# Shaping a minibinder for methylmalonyl-CoA epimerase

The binder covers a surface of bacterial methylmalonyl-CoA epimerase where strands bearing hydrophobic side chains, histidines and glutamates meet helices and loops. Most contacts come from the third helix of this 68-residue minibinder. Nothing here is measured: structures and outcomes alike are computed.

Target sequence: MKPPKQIEHIGIAVTDLNQSVEFYTNFLGFKLLGFEHIESEKVRVAFLEIGETRLELLEATSSDSPINHFIEKRGEGIHHIAFQVDNVVERLNFLKEQGIKLIHEIPKEGAHGNLVAFLNPKSTNGVLLEFCQPRLTDNEENH

Starting binder: MSENPKDFTLADLKAVGEEEGVEEAQALFDRRQAKAFAKYPGSRQMRLKWSIILKFWAYYVMEVKFGF

This is the structural model for those sequences.
């Protein structure tokens, strides 16, 4: 089984999104890609690019946001880490064969049509890990 | 539960998970995501919304089913 190809993104829960974005961009040199507000989930997200990896800073927009619940319980910090893999189904099947408990046995569709699956944080030292398989896309066919 | 895919939330999933179980909630997620993506093909914000719901759902399942 091949190692994961790279970190695809890291999600970080923060209390003050604008302040954190200014620090990461001005003092650490990350590129700001943009913001999104997912109102139904009471979360604002800032996307920061560095190389082939991305940071996703996550801020609660109200006290009943899941991000606020996370911060109250665990503090600010890494919420999840996504690893790019070549075949998420194959990895899930291998883990099932080894007796590793999975959050879900069939991959889900992620933000860009990629396949994603999450591991049980009890198996990964308390960190929510995600496998992320990119789609084979039209960009491989270039005209 | 709302019929509009834009109104579906993590809270809807949690309610089903608490009343009917995690497996039923995950099946609901799959059906509603497929419906949302079919209705709004190519919507980046819709795909981001469902990605966020999935991450938060994964965390919820870990807390309630696995005691994390």

All mutations are in the binder, and each variant is built on and compared with the best design so far.

## 1. T9S

Binder T9, in a loop, only grazes target S40 and E41. Would you keep T9S or drop it?

Prediction: Keep it; modelled binding improves, and S9 carries forward. Serine grazes the same residues, so local contacts do not explain the gain. Elsewhere, binder Y59 gains a hydrogen bond to the backbone of target H79.

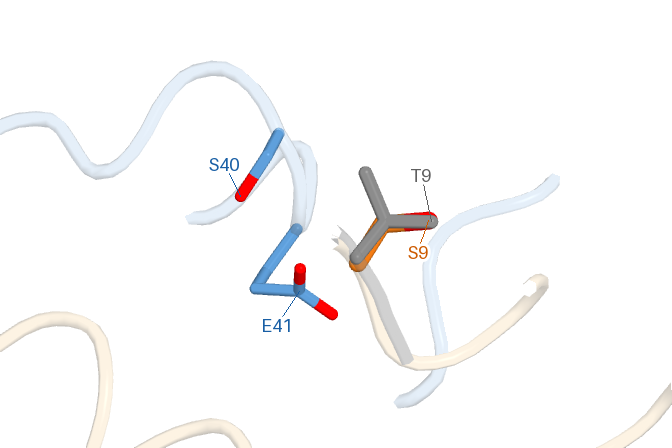
T9S near target S40 and E41, with the old side chain gray, the new one orange and target residues blue. Only one of the repeated predictions is pictured each time, with dashes for its possible hydrogen bonds; a bond that most other predictions lack is treated as absent in the text.

## 2. Q45Y, R47N, L54S

In helix 3, Q45 hydrogen-bonds to target H37's backbone, R47 forms a salt bridge with target E109, and L54 touches target K108 and F118. If we introduce Q45Y, R47N and L54S, should the binder improve?

Prediction: Yes, improvement is expected, and all three carry forward. Y45 rests against target I38, N47 hydrogen-bonds to target H112, and S54 still touches target F118. The new packing may help, but no single mutation can be credited.

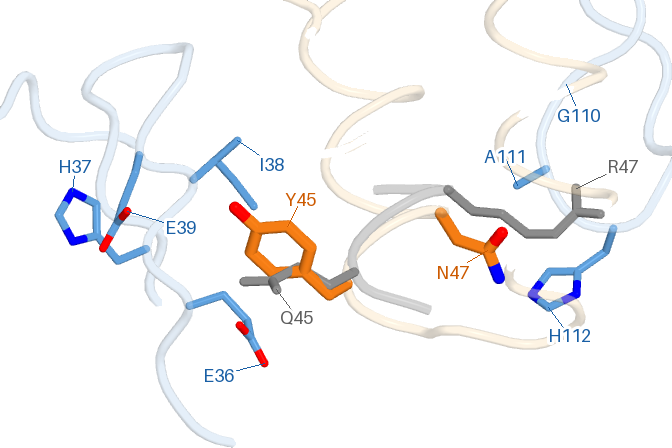
R47N and Q45Y with target H37, I38, A111 and H112.

## 3. Y45K

Binder Y45 leans on target I38. Suppose Y45K is present. Is this a poorer binder?

Prediction: No, it is predicted to be about as good, and Y45 stays. Lysine touches target I38, hydrogen-bonds to target H37's backbone and pairs with target E39. These polar bonds may only repay the cost of displacing water.

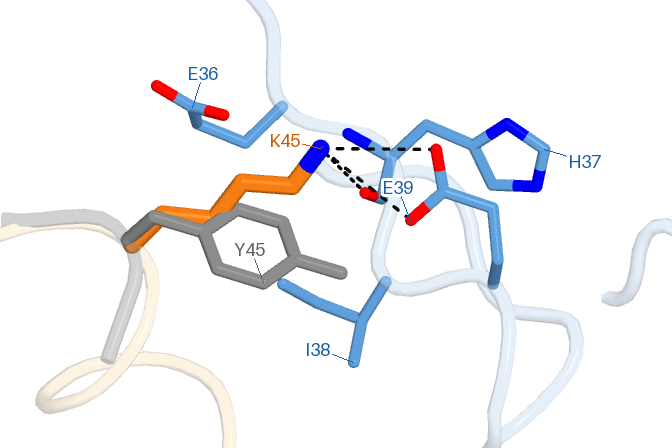
Y45K beside target H37, I38 and E39.

## 4. Y59I, E63Y

In helix 3, Y59 nestles against target F70, H79 and L128, while E63 hydrogen-bonds to target H69. True or false: Y59I with E63Y binds less tightly than the best design so far.

Prediction: True, modelled binding is far weaker. No reliable pose emerges, so lost ring packing and hydrogen bonds are only a plausible cause.

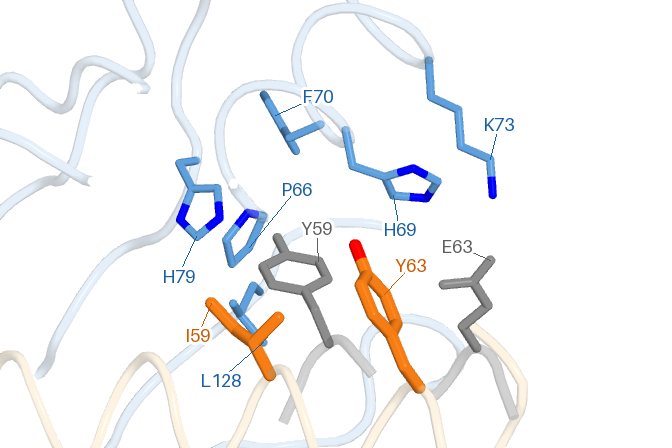
Y59I and E63Y with target H69, F70, H79 and L128.

## 5. F8N, K55R, M62L

Loop residue F8 skims target S40 and E41. In helix 3, K55 forms a salt bridge with target E130, and M62 touches target I103, N120, P121 and K122. Would you keep or drop F8N, K55R and M62L together?

Prediction: Drop them; predicted binding suffers greatly. R55 retains the bridge and adds hydrogen bonds to target H9 and H80, L62 loses target K122, and N8 remains marginal. Bulkier arginine or shorter leucine may fit poorly, but their effects cannot be separated.

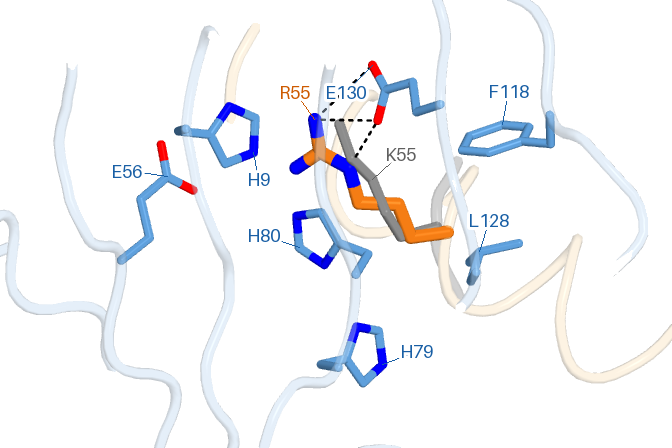
K55R among target H9, H80, F118 and E130.

## 6. F68M

The binder's last residue, F68, lies against target R74, P121, K122 and G126. If we introduce F68M, should we expect improvement?

Prediction: No, expect a decline. Of those partners, methionine retains only target K122, suggesting that a broad ring covers this patch better than a flexible chain.

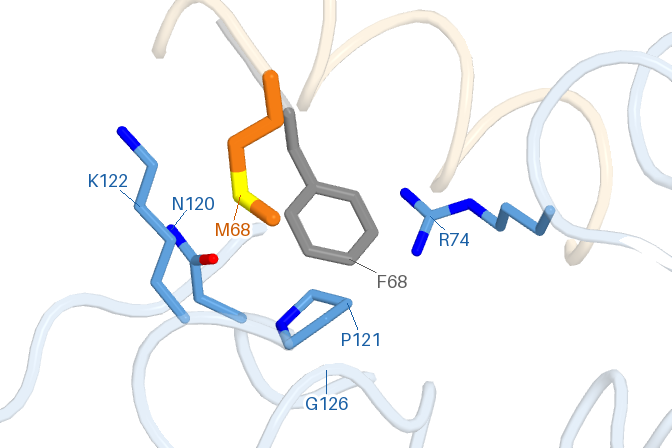
F68M with target R74, P121, K122 and G126.

## 7. S9R, F56T, Y59R

S9 touches target S40; F56, in helix 3, contacts target E41, V43, P66, I67 and H79; Y59 meets target F70, H79 and L128. Suppose S9R, F56T and Y59R are present. Does binding weaken?

Prediction: Yes, the modelled binder is much poorer. T56 reaches only target P66, and R9 makes little contact. R59 keeps tyrosine's contacts but sits near positively charged target R74. Lost packing and repulsion may both contribute.

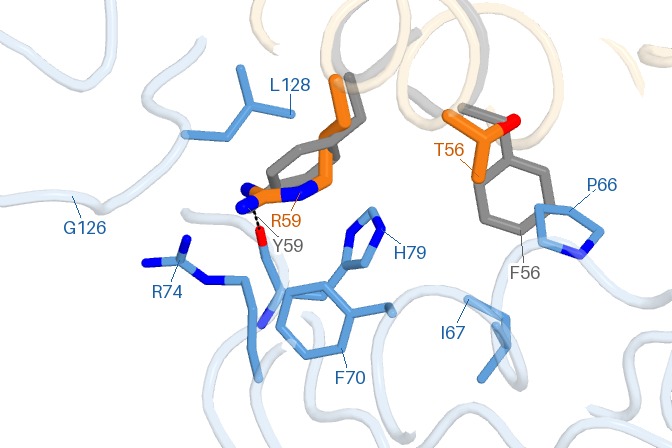
Y59R and F56T with target P66, F70, R74 and H79.

## 8. K55M, F56R, F68V

K55 pairs with target E130, F56 covers target V43, P66 and I67, and F68 rests by target P121. True or false: combining K55M, F56R and F68V loosens binding.

Prediction: True, computed binding falls sharply, with no dependable pose. Removing a salt bridge, placing charge in a hydrophobic patch and shrinking the terminal side chain could each hurt.

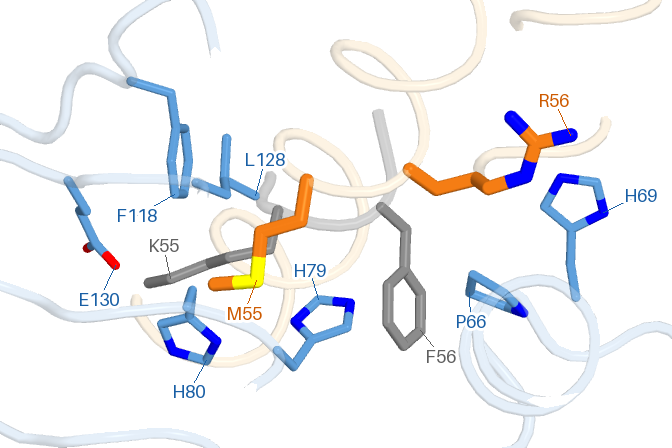
K55M and F56R with target P66, H79, H80 and E130.

## 9. N47R, Y59S

N47 hydrogen-bonds to target H112, and Y59 to the backbone of target H79. Would you keep or drop N47R with Y59S?

Prediction: Drop the pair; expected binding is far weaker. R47 loses target A111 and H112 and approaches the like charge of target R135, while S59 scarcely reaches target H79 and L128. This variant alone cannot apportion the blame.

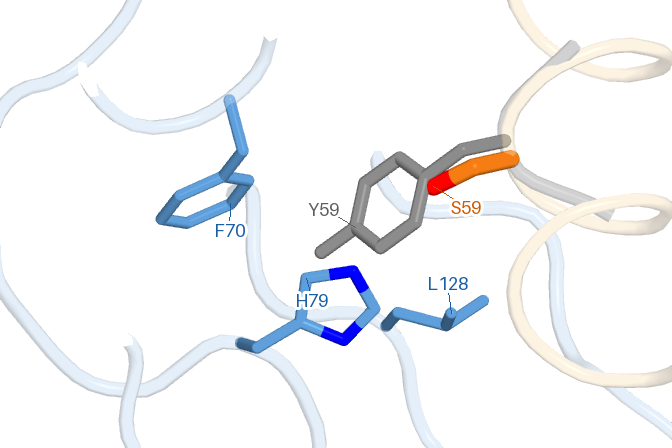
Y59S with target F70, H79 and L128.

## 10. G17A, Y45H, N47R

G17, in helix 1, has no lasting target contact; Y45 touches target I38, and N47 target A111 and H112. If we introduce G17A, Y45H and N47R, should the binder improve?

Prediction: No, expect no meaningful change; none carries forward. A17 stays off the interface, H45 hydrogen-bonds to target E36, and R47 keeps asparagine's packing without its hydrogen bond. These positions seem tolerant, although opposing effects could cancel.

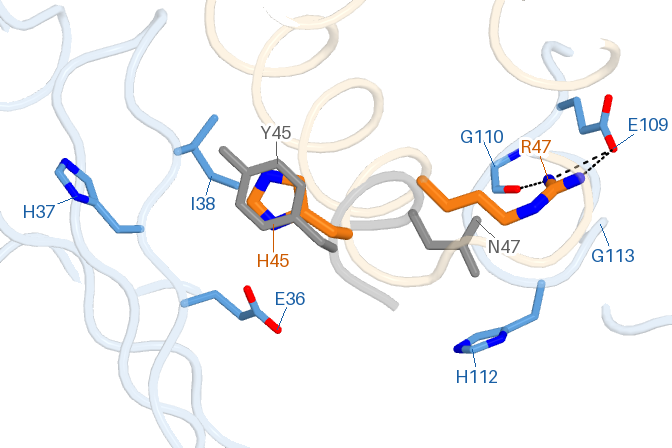
N47R and Y45H with target E36, I38 and H112.

## 11. Y59S

Binder Y59 spans target F70, H79 and L128. Suppose Y59S is present alone. Is the binder poorer?

Prediction: Yes, it is predicted to be far poorer. Serine loses the backbone hydrogen bond and nearly all the packing. It has a hydroxyl too, but apparently cannot deliver it without the ring's reach. This mutation could alone account for variant 9.

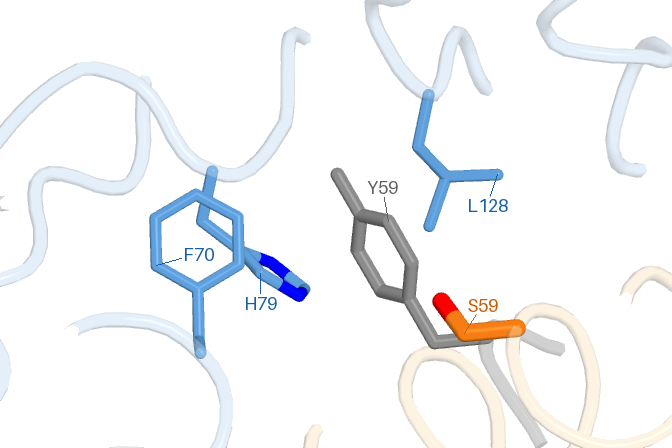
Y59S beside target F70, H79 and L128.

## 12. Q33D

Q33, in helix 2, brushes target E109 and G110. True or false: Q33D binds less tightly than the best design so far.

Prediction: True, predicted binding weakens. D33 makes no stable contact, the binder shifts, and binder F37 loses target G110 and A111. Repulsion between aspartate and target E109 is a likely cause.

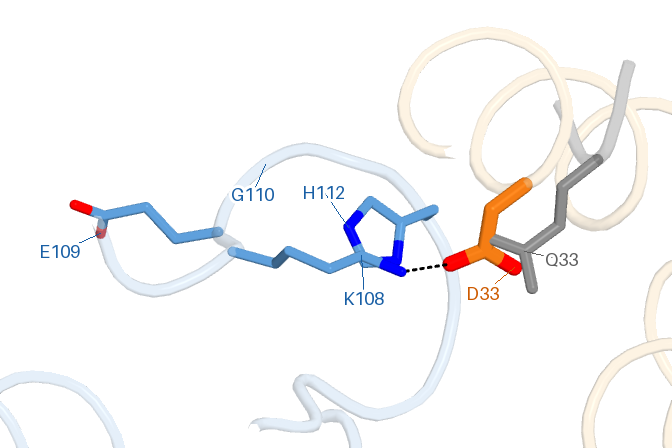
Q33D near target K108, E109 and G110.

## 13. D30W, S54V, F56I

D30, in helix 2, forms a salt bridge with target K108; S54 touches target F118, and F56 the patch around target I67. Would you keep or drop D30W, S54V and F56I together?

Prediction: Drop them; modelled binding suffers badly, and the binder's placement is uncertain. Losing the charge pair and the aromatic ring may both matter.

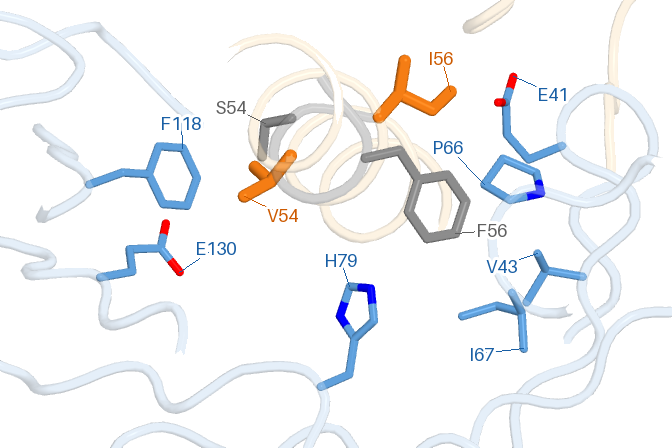
F56I and S54V, laid onto the earlier design's pose, with target V43, I67, H79 and F118.

## 14. L48I, Y59L, E63Y

In helix 3, L48 contacts target E36, I38 and F47, while Y59 and E63 hydrogen-bond to target H79 and H69, respectively. If we introduce L48I, Y59L and E63Y, should we expect improvement?

Prediction: No, expect a steep decline, with no trustworthy pose. An aliphatic side chain may be a poor substitute for Y59, but E63Y, shared with variant 4, could also be responsible.

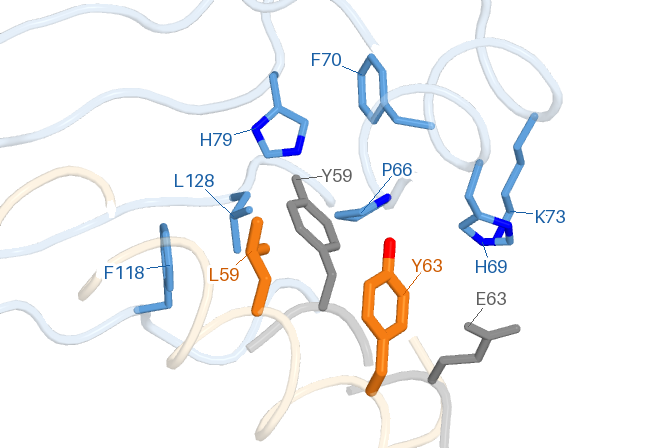
Y59L and E63Y with target H69, F70, K73 and H79.

## 15. L10F, A58V

L10, in helix 1, touches target P66 and hydrogen-bonds through its backbone to target E41. A58, in helix 3, faces target F118 and L128. Suppose L10F and A58V are present. Is the binder poorer?

Prediction: No, it is predicted to be better, and both carry forward. Each residue keeps its partners, and binder K55 gains contact with target H79. Larger hydrophobic side chains may fill space more snugly, though neither mutation is tested alone.

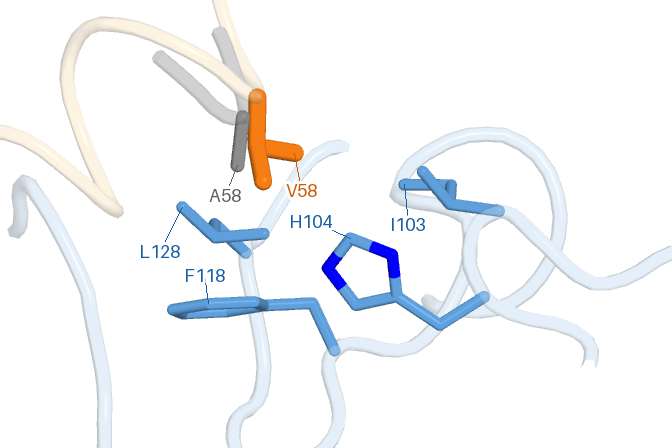
A58V with target I103, F118 and L128.

## 16. K49F, F68Y

K49, in helix 3, touches target I38 and hydrogen-bonds to target S40; F68 covers target R74, P121, K122 and G126. True or false: K49F with F68Y binds less tightly.

Prediction: True, computed binding is weaker. F49 touches target I38 and E41 but loses the hydrogen bond, while Y68 gains one to target G126's backbone. Removing a positive charge near the target's glutamates, or burying a hydroxyl, may outweigh that gain.

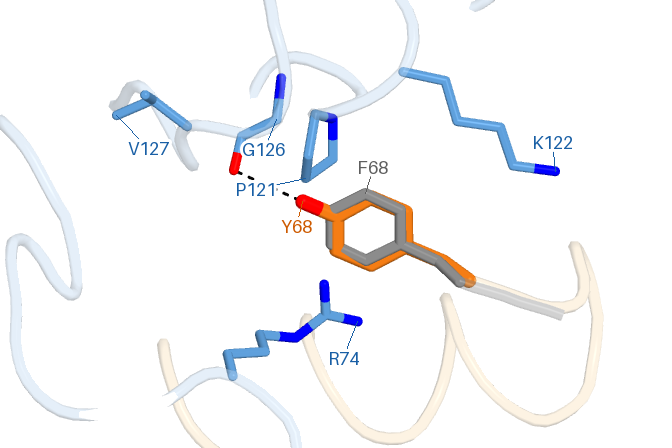
F68Y with target R74, P121, K122 and G126.

## What this target wants

The best design overall is variant 15, which carries T9S, L10F, Q45Y, R47N, L54S and A58V and is predicted to bind far better than the start.

Final binder: MSENPKDFSFADLKAVGEEEGVEEAQALFDRRQAKAFAKYPGSRYMNLKWSIISKFWVYYVMEVKFGF

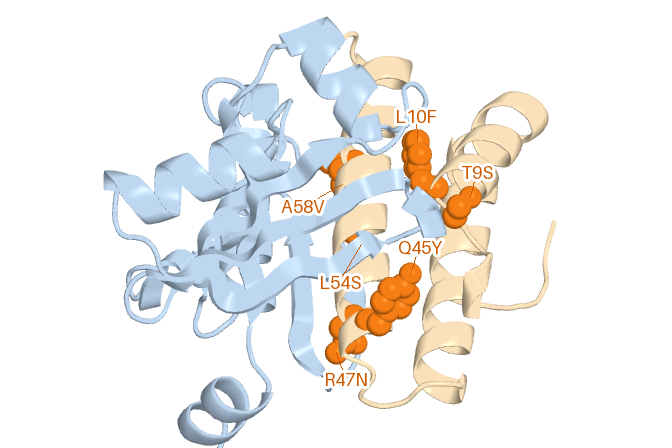
The final complex, with the target pale blue, the binder pale orange and side chains that differ from the start as orange spheres.

The predictions most clearly favor tyrosine at binder position 59, reaching target F70, H79 and L128, and phenylalanine at 68, against target R74 and P121. Variants with several mutations also support F56 on the hydrophobic patch around target I67, K55 paired with target E130, and the fuller hydrophobic pair F10 and V58. Serine is preferred to threonine at binder position 9, while 45 and 47 appear more forgiving.

The predictions disfavor replacing the binder's rings at 56, 59 and 68 with smaller or charged side chains, and placing an acid near target E109. They favor preserving close packing, since extra hydrogen bonds do not reliably improve a design.